# Designing a minibinder against Rpo11

The target was DNA-directed RNA polymerase subunit Rpo11 from a Nitrososphaeria archaeon: MKLNVVKERDDYIELIIKDEDQSVLDALSEVLQKMQGVEYAGHALLHPLTGEIRLIVKTKSQEIKAREALLKALEELADITDKLKSYIEAL

The starting design was a 68-residue minibinder: NEELRRAAKMMRRFARRRRAWLRRNGPSEEDAEEVEEAEEEGDEDPAVLRRASRAMLRLVARMRRLLQ

Folding the sequences together gives this model.
Amino acid sequence: MKLNVVKERDDYIELIIKDEDQSVLDALSEVLQKMQGVEYAGHALLHPLTGEIRLIVKTKSQEIKAREALLKALEELADITDKLKSYIEAL
Amino acid sequence: NEELRRAAKMMRRFARRRRAWLRRNGPSEEDAEEVEEAEEEGDEDPAVLRRASRAMLRLVARMRRLLQ
Repeated sequence: MKLNVVKERDDYIELIIKDEDQSVLDALSEVLQKMQGVEYAGHALLHPLTGEIRLIVKTKSQEIKAREALLKALEELADITDKLKSYIEAL
Repeated sequence: NEELRRAAKMMRRFARRRRAWLRRNGPSEEDAEEVEEAEEEGDEDPAVLRRASRAMLRLVARMRRLLQ
């Protein structure tokens, strides 16, 4: 996985991700879309042959900055996954 | 628990899409362990969710490191 921040403002962050599938970004976008202060979260495959994916997060900067929202969503996704993993292991 | 049910559904979708992608594109060195243990399993198999959970945590940790 390669990740570059190509544009960033207090209310907006745009990443290009290479050598990775959209599956993780689907999950991440779902978490972001439910977060307070997040106006938009979405991803698109820019180039099928190169596999470049663009992720955009836009926020109300008075409530949360876009970079903070992204990092918090990654923490939440990890927490959700840990809880699921613990439940499965207890079976 | 509704939260765990939603998490499991999300994780099964992740596992299906990631497995298909790895078959088309080949695994990286980091993914090799994930593919090596994978056999064709039913979506309801707990082993599928366990394997997918490990992969998700690896990917999330990598993204967090790259953004810091």

The site spanned two helical stretches of the target, roughly Q22 to E30 and R67 to E89, along with its N-terminal strand and an acidic loop, D19 to D21. The binder met it mainly through helices 1 and 3. All structures and outcomes here were predicted by computation, and none was measured. Each step modified the best design so far, called the reference.

Step 1. R16L replaced a helix 1 arginine that had no stable contact with the target. The predicted result was a gain in binding over the starting design, and this became the reference. Leucine made no stable contact either, so any effect was probably indirect. Elsewhere, binder A7 now met target L84, and binder E30 hydrogen-bonded to the backbone of target M1.

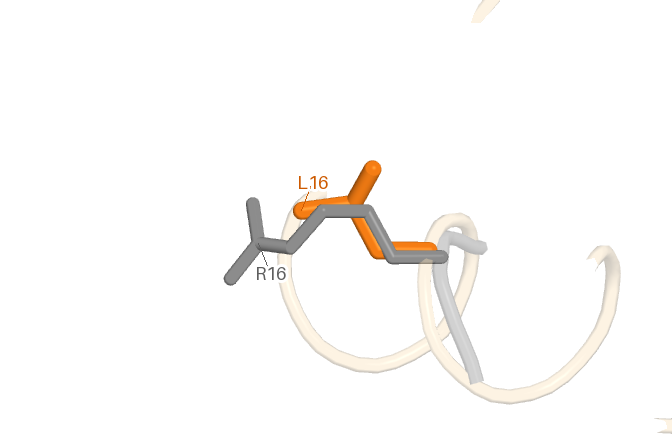
R16L, with the old side chain in gray and the new in orange; target residues, blue in close-ups, are too distant to appear here. Each close-up shows one of several predicted models, with close polar atoms joined by dashes; the description keeps to bonds found in a majority of the models.

Step 2. L49Q and L57M changed two helix 3 leucines, the first resting on target I88 and the second on target A78, T81 and D82. Following these replacements, the binder was expected to bind far less tightly. Q49 only grazed the target, and M57 lost target D82. Poorer packing at either position could have been responsible.

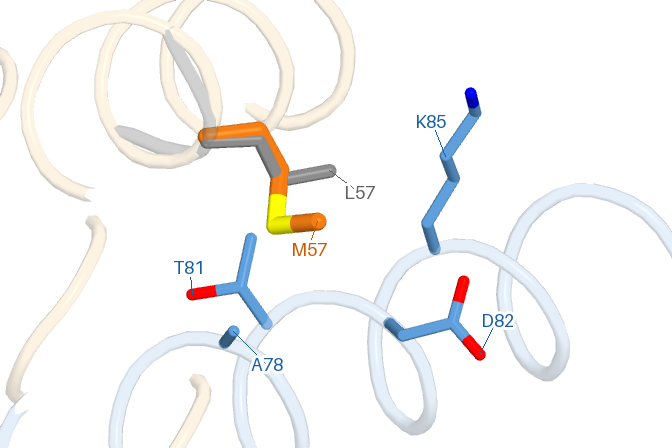
L57M beside target A78, T81, D82 and K85.

Step 3. L57V alone shortened the leucine that spanned target A78, T81 and D82. In the prediction, the variant underperformed the reference. Valine kept only T81, suggesting that this position needed leucine's reach as well as its nonpolar character.

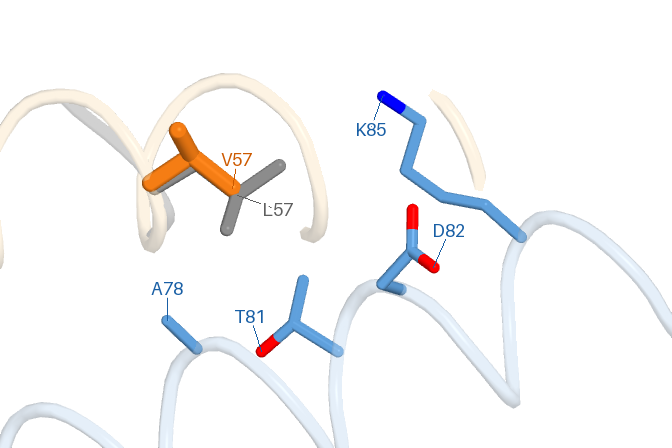
L57V beside target A78, T81, D82 and K85.

Step 4. P46M and M56L replaced a helix 3 proline that brushed target I88 and a methionine lying against target L77 and T81. Modelled binding showed a large loss. M46 settled on target I88, while L56 traded target T81 for V24. A branched side chain may have fitted poorly at 56, or removing proline may have disturbed the helix.

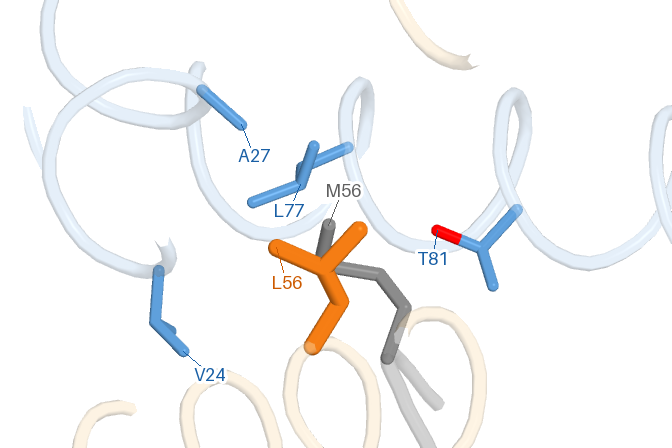
M56L with target V24, A27, L77 and T81.

Step 5. P46A and M56N changed the same two residues, near target I88 and target L77 and T81 respectively. The binder was predicted to hold the target much less tightly. A46 stayed marginal, while N56 kept both neighbors and hydrogen-bonded to T81. Burying an amide may have cost more than that bond repaid, although this step and the previous one both removed P46 too.

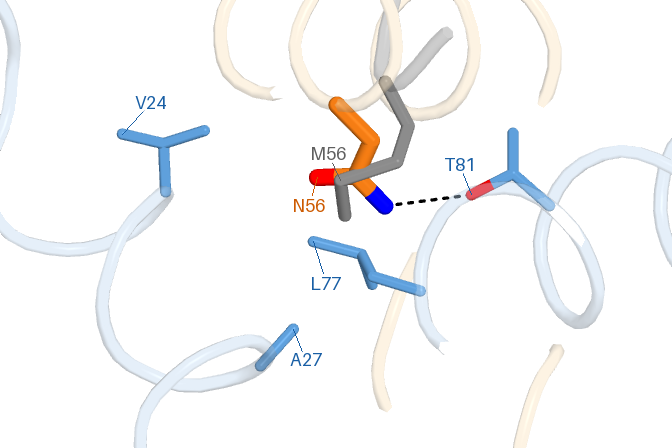
M56N with target V24, A27, L77 and T81.

Step 6. R17M replaced a helix 1 arginine salt-bridged to target D26, and L57Q replaced the leucine on target A78, T81 and D82. Computed binding fell far below the reference. M17 touched target S23 and D26 without a charge to offer, and Q57 hydrogen-bonded to target T81 and D82 but left A78. The new bonds apparently could not offset the lost salt bridge, the lost packing, or both.

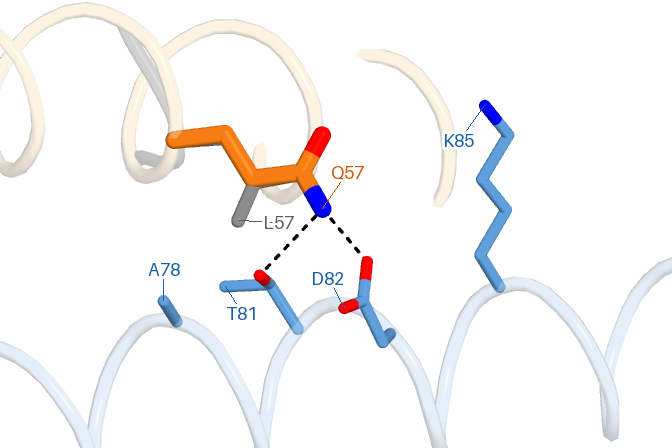
L57Q near target A78, T81, D82 and K85.

Step 7. M11L altered a helix 1 methionine touching target T81 and L84, and P27A a loop proline with no lasting target contact. The result was a predicted loss of binding. L11 retained only L84, and the new alanine stayed off the interface. Either leucine's shorter reach or a more flexible loop could account for this.

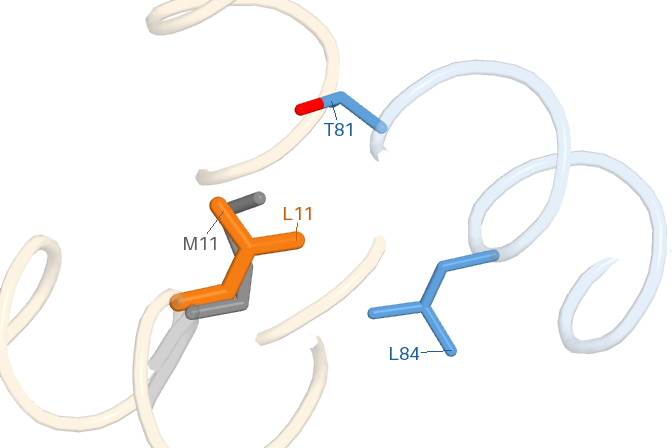
M11L next to target T81 and L84.

Step 8. R18I replaced the helix 1 arginine paired with target E20, and L66V the helix 3 leucine against target M1 and L3. Binding was expected to be far weaker. The binder could not be placed reliably, leaving no contacts to interpret, though losing the salt bridge was one plausible cause.

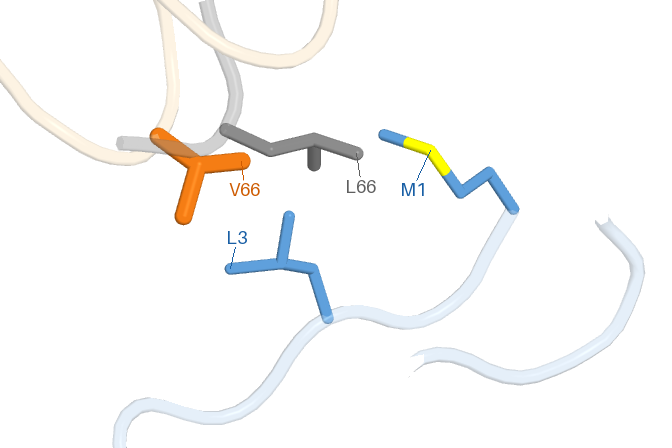
L66V with target M1 and L3.

Step 9. R54A removed a helix 3 arginine that skimmed target K85. With it, L67D replaced a leucine nestled among target L3, L15, L70 and L71, with a backbone hydrogen bond to target R67. The modelled variant underperformed the reference. Neither new residue held a contact, and aspartate's charge probably suited that hydrophobic pocket poorly.

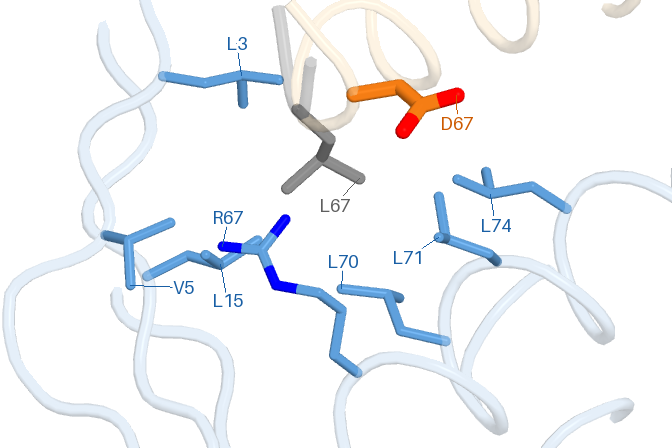
L67D with target L3, V5, L15, R67, L70, L71 and L74.

Step 10. W21R replaced the helix 1 tryptophan lying across target D19, E20 and D21. Predicted binding declined. Arginine touched only D21, and although binder R18 gained a salt bridge to that residue, the broad ring seemed to serve this acidic loop better than another positive charge.

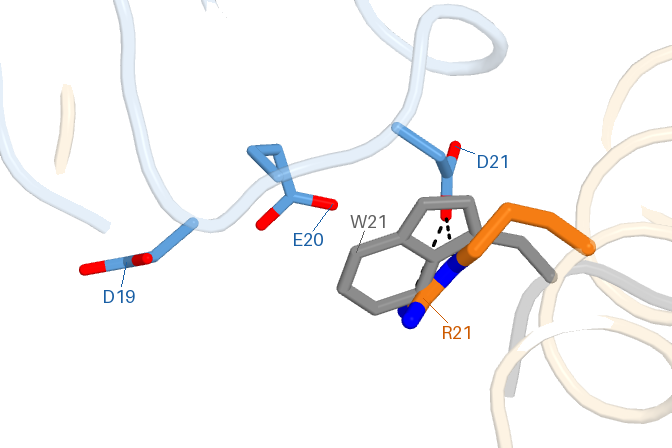
W21R beside target D19, E20 and D21.

Step 11. M10A trimmed a helix 1 methionine that contacted target A27 and L77. The binder was expected to bind about as tightly as the reference, which was retained. Alanine made no persistent contact, suggesting that the methionine's packing contributed little.

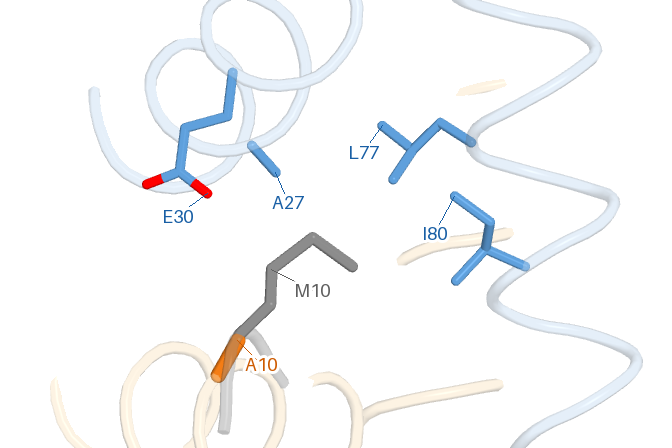
M10A with target A27, E30, L77 and I80.

Step 12. S53D put a charge in place of a helix 3 serine resting against target K85. The variant fell well short of the reference in predicted binding. Aspartate touched target T81 and K85 without forming a salt bridge, and binder L57 lost target D82. The spot may have been too enclosed for a carboxylate, despite the nearby lysine.

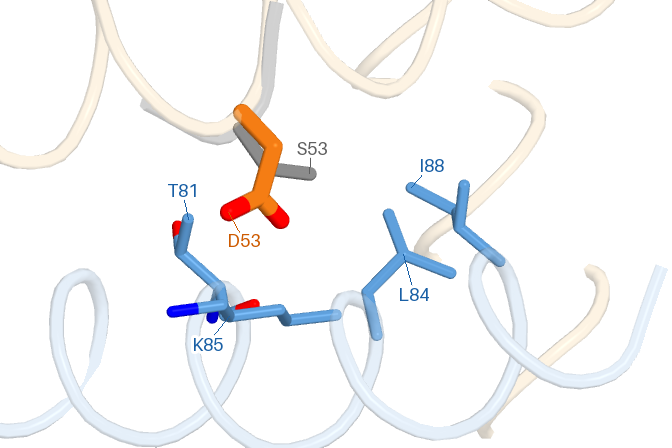
S53D among target T81, L84, K85 and I88.

Step 13. R13Q changed a helix 1 arginine that only brushed target E30. The computed result was parity, and the reference stayed. Glutamine had no stable target contact, consistent with a peripheral position whose charge mattered little.

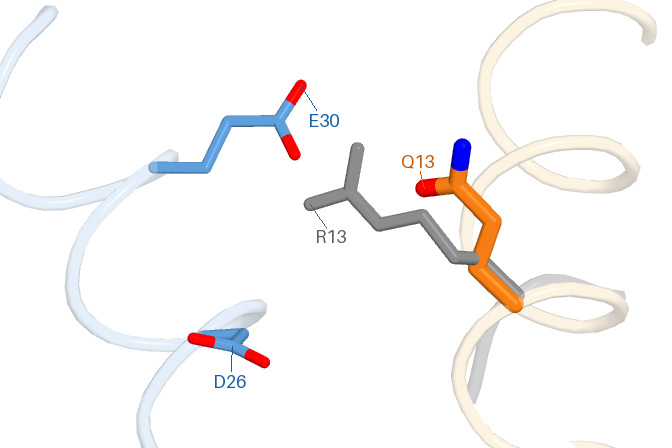
R13Q near target D26 and E30.

Step 14. A7W enlarged the helix 1 alanine on target L84, and L67Y the leucine among target L3, L15, L70 and L71. Predicted affinity was about the same, so neither was kept. W7 reached target V31, L77 and I80, while Y67 extended to target V5 and I13 and hydrogen-bonded to target E8 and R67. Binder M11, R50 and M63 lost contacts, so gains and losses may have cancelled.

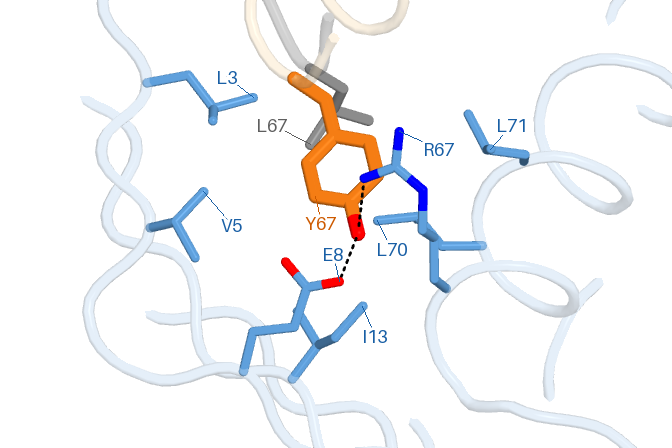
L67Y with target L3, V5, E8, I13, R67, L70 and L71.

Step 15. R50N replaced a helix 3 arginine leaning on target I88, and L66Q the leucine against target M1 and L3. The variant outperformed the reference in predicted binding, and both replacements were carried forward. N50 only grazed the target, whereas Q66 stayed against L3 and hydrogen-bonded to the backbone of target M1 and L3. Pairing an amide with exposed backbone was a plausible source of the gain, but neither replacement was tested alone.

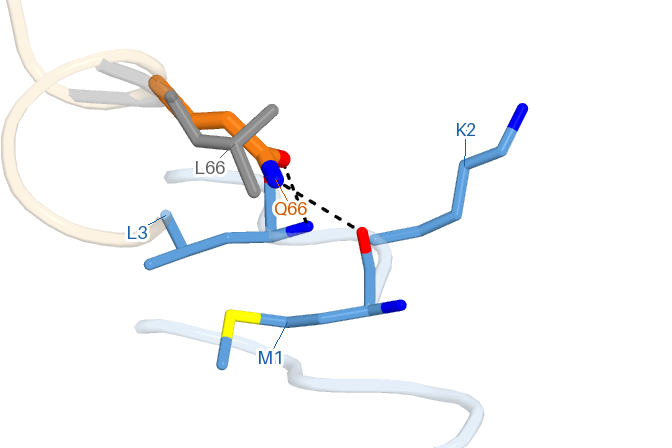
L66Q beside target M1, K2 and L3.

Step 16. R62K exchanged a helix 3 arginine in light contact with target M1. The prediction was a loss relative to the new reference. Lysine touched M1 just as lightly, but binder E30 lost its hydrogen bond to that residue's backbone. The arginine may have helped hold the glutamate in position.

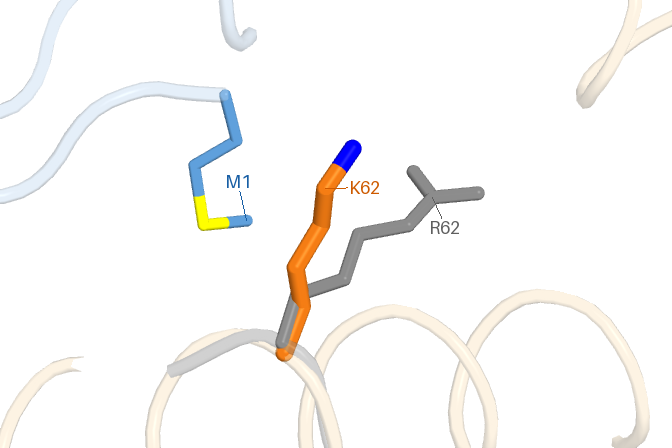
R62K next to target M1.

Step 17. E30D shortened the binder's helix 2 glutamate, which hydrogen-bonded to the backbone of target M1. Following this replacement, the binder was expected to bind less tightly. Aspartate kept the charge but lost the contact, probably because it was too short to reach.

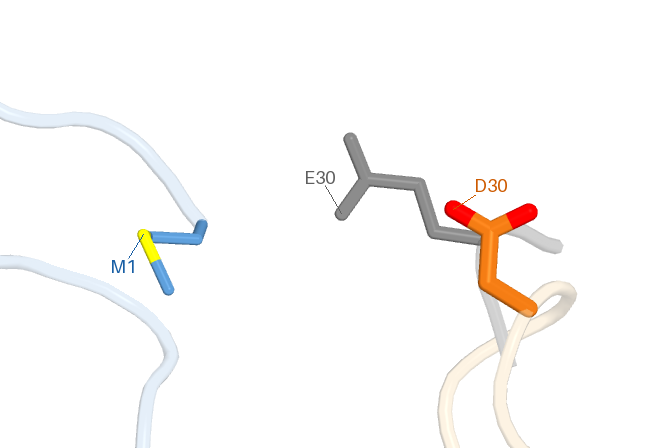
E30D with target M1.

The best design carried R16L, R50N and L66Q, and was predicted to bind better than the start, with a confidently modelled interface: NEELRRAAKMMRRFALRRRAWLRRNGPSEEDAEEVEEAEEEGDEDPAVLNRASRAMLRLVARMRRQLQ

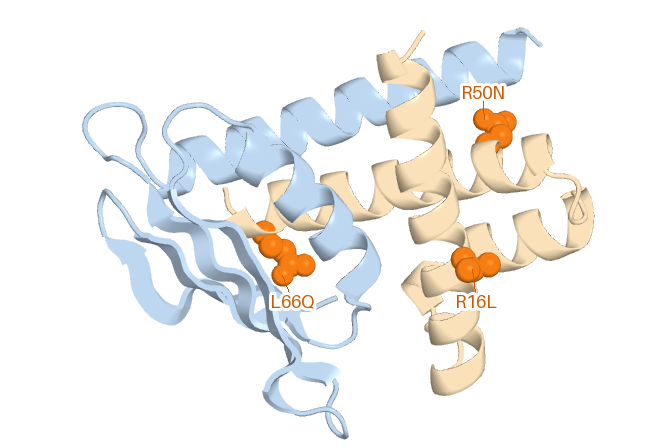
The final complex, with the target in pale blue, the binder in pale orange and the side chains changed from the start as orange spheres.

Taken together, the predictions favored a largely nonpolar core, with binder M11, F14, L49, M56, L57, V60, M63 and L67 against the target's helices and strand. Leucine did better than valine at 57, while the others were changed only in pairs or left untested. Position 67 accepted tyrosine alongside A7W, and positions 10 and 13 tolerated smaller side chains.

Around that core, the predictions favored binder W21 on the acidic loop and designs that kept binder R17 and R18 paired with target D26 and E20. At the target's N-terminus, they favored polar side chains long enough to reach the backbone, namely binder E30 and Q66 (introduced with N50), plus arginine over lysine at 62. Away from the interface, they preferred leucine at 16. They argued against aspartate at binder positions 30 and 53 and, less certainly because those replacements came in pairs, against aspartate at 67 or polar amides at 49, 56 and 57.